# Reading the interface between a minibinder and a DUF6265 protein

The starting design was an 80-residue, four-helix minibinder set against the strands and loops of a DUF6265 domain-containing protein from Bacteroidota.

Target: MKYIWIIFILIAGNSVSTYAQDTVKKGSFKDISFIEGNWKASMPEGRIIEAVWLAPAEDSMLGMMRMMNGKKTDLYEILAYELTEKGLVSLVKHFKPGLLGQEEINNPNQYLFVEAGKNYAIFQNISGDLRILYEKRSMGKFAIARGNQENGKWIFKDLFVFNKE

Starting design: MKLTPEEAREARRLLREALAEAVENGDSPAIRRVARAMLEVMPSPKEMSRAIRRLARKIASSGDDIDDSDAFMVAMYLLH

Every structure and outcome described here came from computation, not laboratory measurement.

The binder's helix 4 laid Phe72, Met76 and Leu79 against strand residues including target Met67, Leu75, Leu159 and Phe160, and its terminal His80 hydrogen-bonded to target Glu77. The start of helix 3 met the target's Gln102–Glu104 loop, while Glu17 in helix 1 formed a salt bridge with target Lys157. Each variant was built on, and compared with, the best design so far, called the working design.

## 1. Ala20Leu/Ala35Leu/Pro43Gln/Met76Ile

Binder Met76 packed against target Met67, Leu75 and Phe160, with a backbone hydrogen bond to His94. Ala20 grazed target Arg146 and Lys157; Ala35 and Pro43 had no stable contacts. The variant was predicted to be strongly deleterious. Leu20 reached target Lys157, and Ile76 kept the packing but lost the hydrogen bond. Branched isoleucine may have suited the helix less well, though no mutation was isolated.

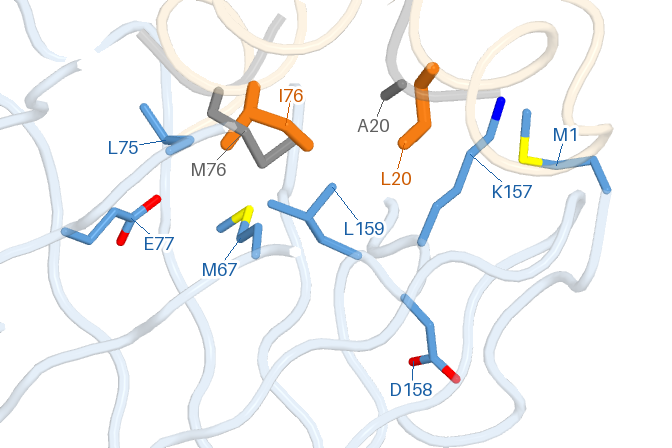
Met76Ile and Ala20Leu near target Met67, Leu75 and Lys157, with old side chains gray, new ones orange and target residues blue. Only one of the repeated predictions is pictured each time, with dashes for its possible hydrogen bonds; only those that persist from model to model count as bonds in the text.

## 2. Leu55Glu

Leu55, in binder helix 3, made no steady target contact. Glutamate there was predicted to be severely damaging, and no reliable pose emerged. Interface contacts did not explain this; the leucine may have supported the binder's own hydrophobic packing.

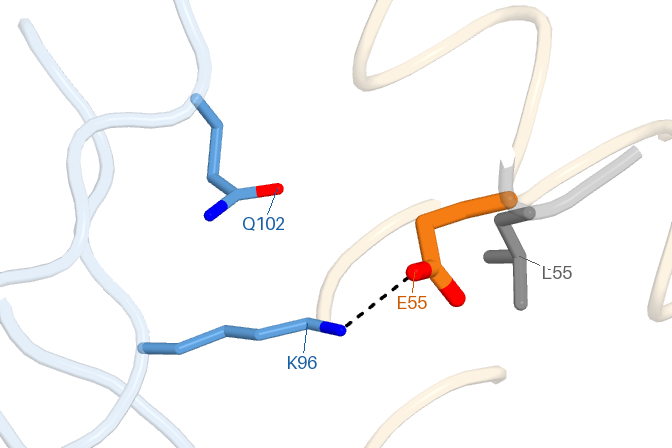
Leu55Glu near target Lys96 and Gln102.

## 3. Pro45Glu

Binder Pro45, in the loop before helix 3, also lacked a lasting target contact. The mutation was predicted to be highly beneficial and entered the working design.

The new glutamate lay near the like-charged target Glu104, hardly an attraction. The gains came in helix 1: Arg9 and Arg12 engaged target Asp129, Arg13 packed on target Asn148, and two like-charge pairings disappeared. Removing the rigid proline may have let the helices settle differently.

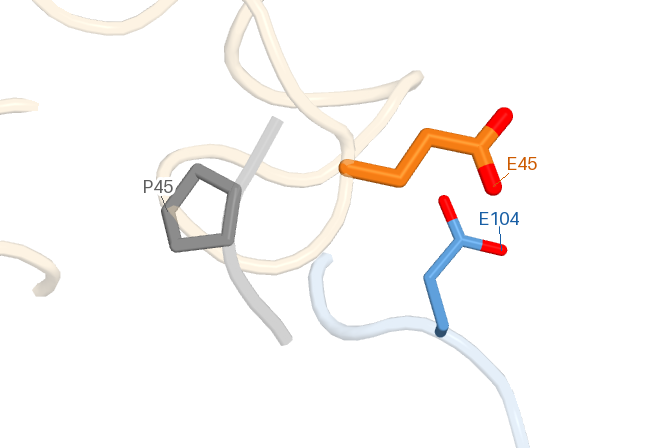
Pro45Glu beside target Glu104, with the two binders overlaid.

## 4. Arg13His

Binder Arg13 now packed on target Asn148 and formed a salt bridge with Glu150. Histidine was predicted to be deleterious. It hydrogen-bonded to target Asn148, but the salt bridge went, as did binder Arg16's bond to that asparagine. The ring may have disturbed this polar network.

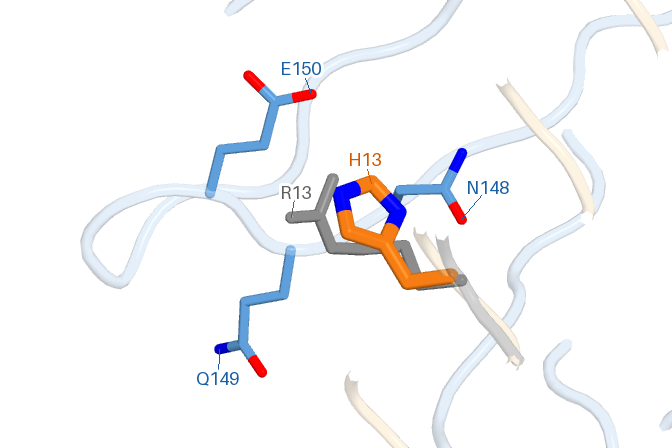
Arg13His with target Asn148, Gln149 and Glu150.

## 5. Arg13Ser/Glu45Pro/Ala51Trp/Ile52Val

Besides replacing Arg13 and restoring the loop proline, this variant changed binder Ala51 and Ile52, which both rested on target Gln102. It was predicted to be very damaging, with no dependable pose. Undoing Pro45Glu probably contributed, and tryptophan may have crowded the target loop.

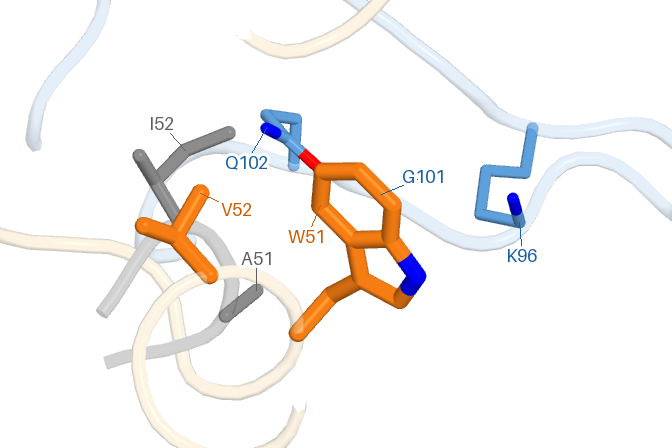
Ala51Trp and Ile52Val near target Gly101 and Gln102.

## 6. Ala35Leu/Ala37Arg/Met73Phe/His80Phe

The two helix 2 alanines had no stable target contacts, whereas binder Met73 touched target Leu75, His94, Phe95, Lys96 and Gln102. His80 hydrogen-bonded to target Glu77 amid Val92, Ile132 and Leu159. The set was predicted to be strongly deleterious, leaving the placement uncertain. Phenylalanine cannot supply histidine's side-chain hydrogen bond, one possible cause among several.

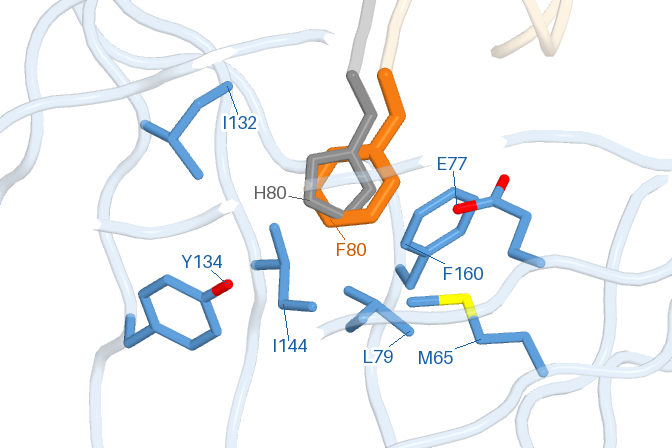
His80Phe among target Glu77, Ile132, Tyr134 and Ile144.

## 7. Arg13Ser/Ala51Pro/Met73Ala/Val74Ile

Binder Arg13 contacted target Asn148 and Glu150, Ala51 touched Gln102, and Met73 spanned the patch around Lys96; Val74 had no steady partner. The combination was predicted to be advantageous, and all four mutations were carried forward.

Ser13 hydrogen-bonded to target Asn148 and Pro51 stayed on Gln102. Ala73 only brushed target Leu75, Ile74 made no lasting contact, and His80 gained packing on target Tyr111 and Ile144. A smaller residue 73 may have let helix 4 seat better, but the credit belonged to the group.

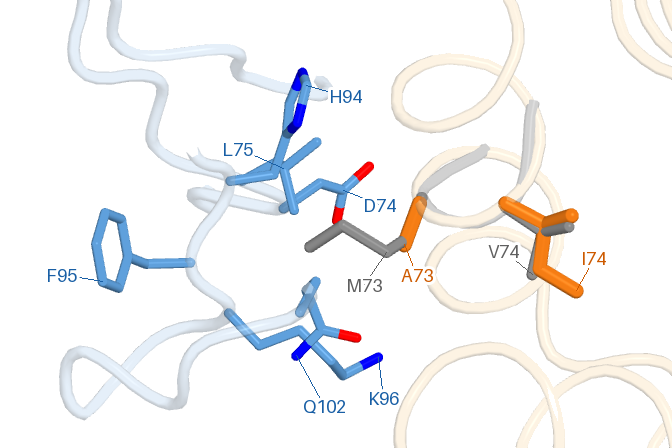
Met73Ala and Val74Ile near target Leu75, His94 and Lys96.

## 8. Glu17His

Binder Glu17 formed salt bridges with target Arg146 and Lys157 and hydrogen-bonded to Asn148. Its replacement was predicted to be highly damaging. His17 only skimmed target Asn148, and neighboring Arg16 lost hydrogen bonds. A largely uncharged ring presumably could not replace a carboxylate between two positive groups.

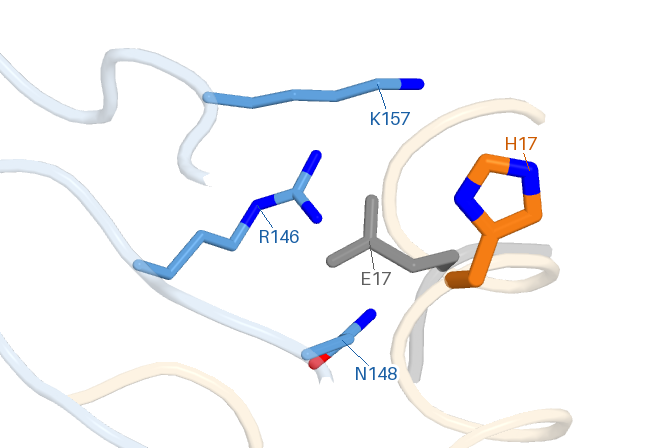
Glu17His with target Arg146, Asn148 and Lys157.

## 9. Pro51Ser

Binder Pro51 sat near the start of helix 3, against target Gln102. Serine was predicted to be strongly deleterious. It touched the same residue, so the contacts offered no explanation. Proline may have held the helix's first turn in a useful shape.

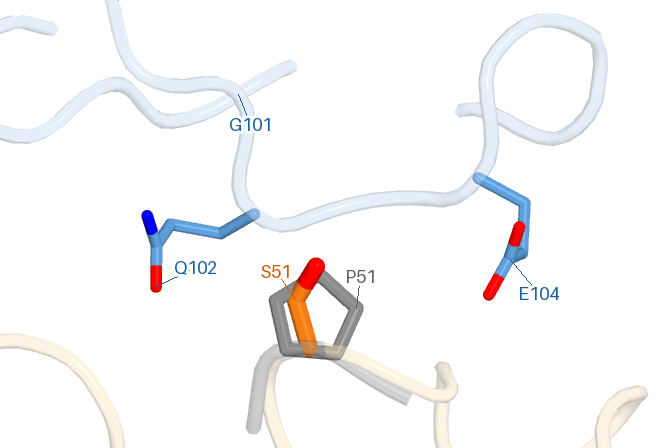
Pro51Ser near target Gly101, Gln102 and Glu104.

## 10. Arg9Lys

Binder Arg9 leaned on target Asp129. The swap was predicted to be neutral and was not retained. Lysine made the same contact, suggesting that either long, positive side chain served.

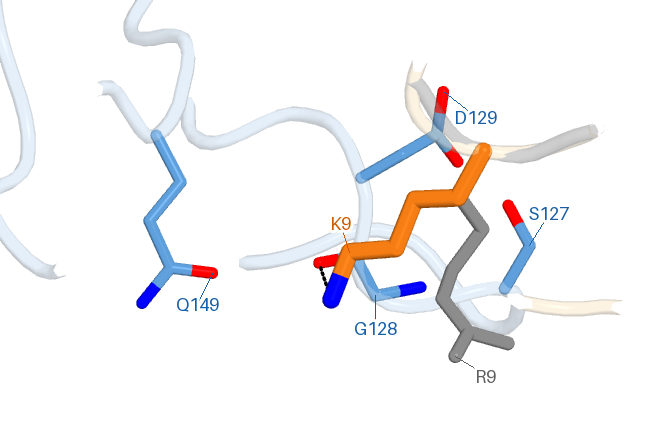
Arg9Lys near target Ser127 and Asp129.

## 11. Arg12Lys/Ala20Val/Val23His/Phe72Val

Binder Arg12 paired with target Asp129, while Ala20 and Val23 grazed target Arg146 and Glu45, respectively. Phe72 packed against target Met43, Arg47, Met67 and Leu75. Together the mutations were predicted to be severely damaging.

The pose shifted. His23 hydrogen-bonded to target Arg47, but Lys12 and Val20 had no steady contacts, and Val72 reached only target Asp74 and Leu75. Losing the ring's broad packing and the salt bridge could both have mattered.

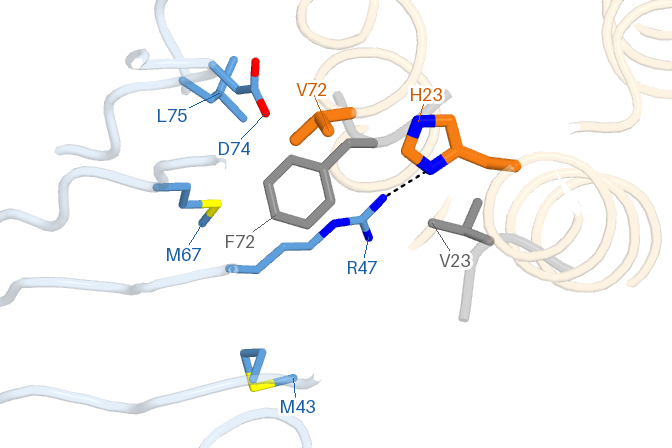
Phe72Val and Val23His near target Met43, Arg47, Met67 and Leu75.

## 12. Arg9Lys/Arg12Lys/Ser69Lys/Leu79Met

Both binder arginines contacted target Asp129. In helix 4, Ser69 touched target Asp74, and Leu79 packed on target Arg146 and Leu159. This variant was predicted to be very deleterious and could not be placed with confidence. Since Arg9Lys alone was tolerated, suspicion fell on the other three or on their combination.

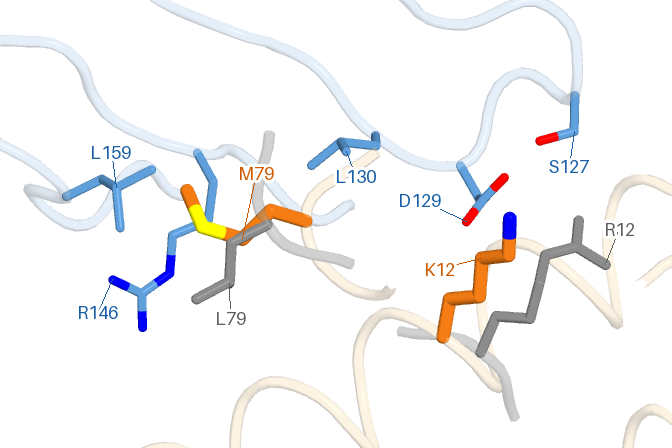
Leu79Met and Arg12Lys, overlaid near target Asp129, Arg146 and Leu159.

## 13. Asp70Arg

Binder Asp70, early in helix 4, formed a salt bridge with target Lys96. Reversing its charge was predicted to be highly damaging, and no trustworthy pose remained. Attraction to the lysine had probably become repulsion.

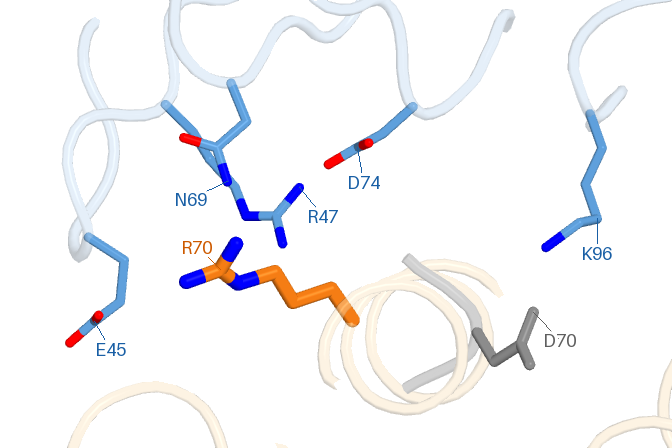
Asp70Arg, overlaid near target Arg47, Asp74 and Lys96.

## 14. Ala73Asn

Binder Ala73 made only glancing contact with target Leu75. Asparagine was predicted to be strongly deleterious. It added packing on target Leu75 and Lys96 and a hydrogen bond to the Asp74 backbone, yet binder Phe72 lost its contact with Leu75. Since the larger methionine had been accommodated earlier, polarity or poor helix propensity seemed likelier causes than size alone.

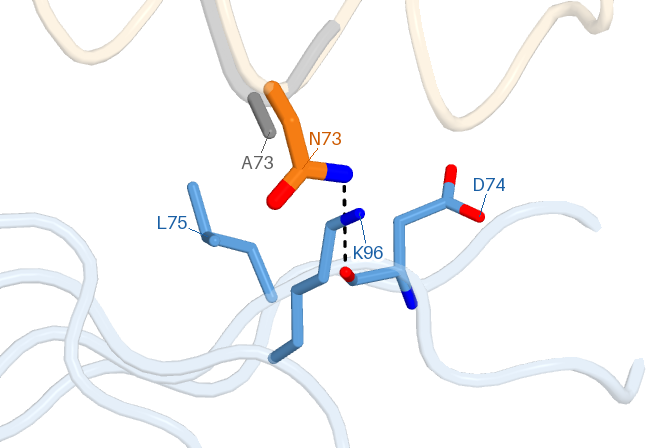
Ala73Asn with target Asp74, Leu75 and Lys96.

## 15. Arg16Lys/Glu24Ser/Leu55Met/Phe72Tyr

Binder Arg16 linked target Asp129, Leu130 and Asn148. Glu24 rested on target Pro44, Leu55 brushed Gln102, and Phe72 filled its methionine-lined patch. The prediction was that these mutations were very damaging.

Lys16 kept only the salt bridge, Ser24 left target Pro44, and Met55 touched target Lys96. Tyr72 lost target Met43 and Leu75. Lysine's more limited hydrogen bonding and tyrosine's added hydroxyl were both plausible causes.

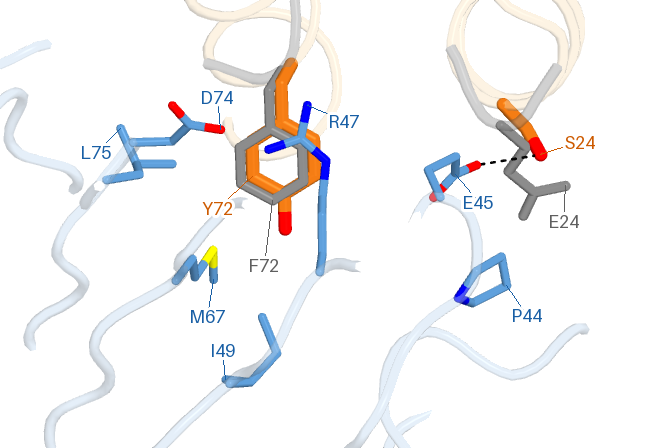
Phe72Tyr and Glu24Ser near target Pro44, Arg47, Met67 and Leu75.

## 16. Arg50Lys

Binder Arg50 held target Glu104 through packing, a salt bridge and a backbone hydrogen bond. Lysine was predicted to be tolerated, without an advantage, so arginine stayed. Only the salt bridge disappeared, suggesting that it contributed little.

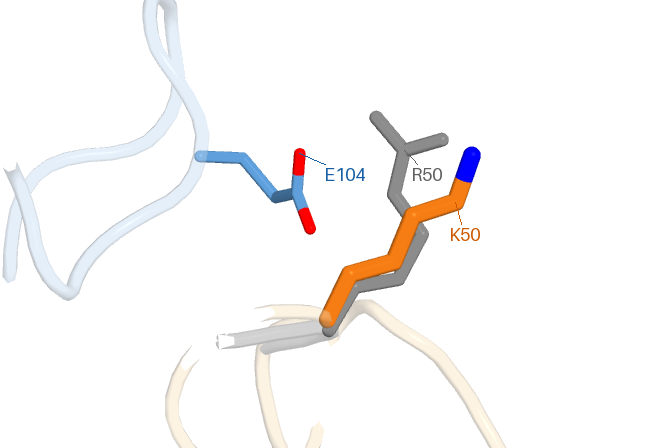
Arg50Lys beside target Glu104.

## 17. Arg50Lys/Asp70Pro/Phe72Leu/Ala73Leu

Binder Arg50 and Asp70 paired with target Glu104 and Lys96, respectively, while Phe72 and Ala73 both met Leu75. The variant was predicted to be severely deleterious, with no credible pose. Arg50Lys had been neutral alone, which pointed to helix 4, where a charge and an aromatic ring were removed together.

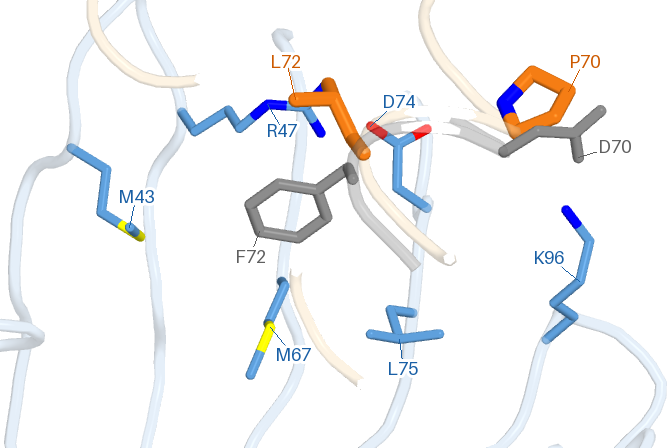
Phe72Leu and Asp70Pro, overlaid near target Met67, Leu75 and Lys96.

## 18. Glu24Asp

Binder Glu24, in helix 1, packed on target Pro44. Shortening it was predicted to be neutral, and the working design stood. Aspartate preserved the contact, so the extra length appeared unnecessary.

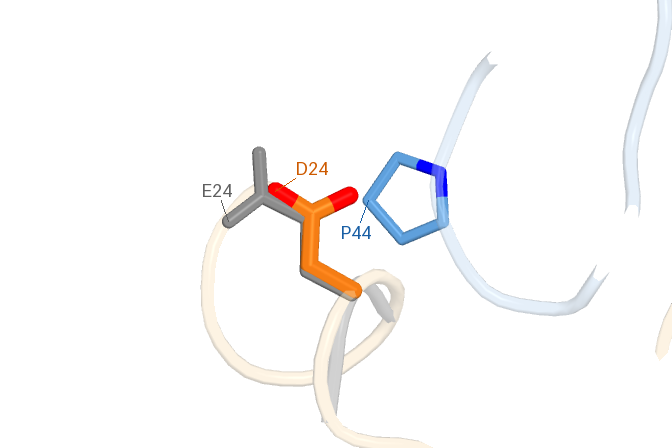
Glu24Asp beside target Pro44.

## What the predictions favor

The best design was variant 7, carrying Arg13Ser/Pro45Glu/Ala51Pro/Met73Ala/Val74Ile. It was predicted to be far better than the start, with a confidently modelled interface.

Final design: MKLTPEEAREARSLLREALAEAVENGDSPAIRRVARAMLEVMPSEKEMSRPIRRLARKIASSGDDIDDSDAFAIAMYLLH

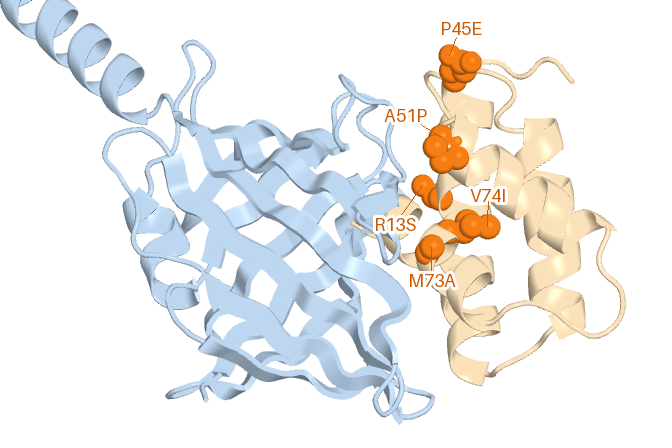
The final complex, with the target pale blue, the binder pale orange and side chains differing from the start as orange spheres.

The predictions favored a hydrophobic helix 4 face, with binder Phe72, Met76 and Leu79 covering the target's strands and His80 bonding to target Glu77. These positions were changed only in groups, so their individual importance remained inferred.

Single mutations gave firmer support to acidic residues at binder position 17, facing target Arg146 and Lys157, and position 70, facing target Lys96. They also favored glutamate over proline at binder position 45, proline over serine at 51 and alanine over asparagine at 73. Binder Arg12 and Arg16 complemented target Asp129, and Ser13 bonded to target Asn148, while positions 9, 24 and 50 accepted conservative swaps.

The changes to avoid, by these predictions, were removing the acidic partners of the target's basic residues, placing histidine at binder position 13 and replacing binder Leu55 with an acid. Disturbing the helix 4 face warranted caution, even when a new contact was on offer.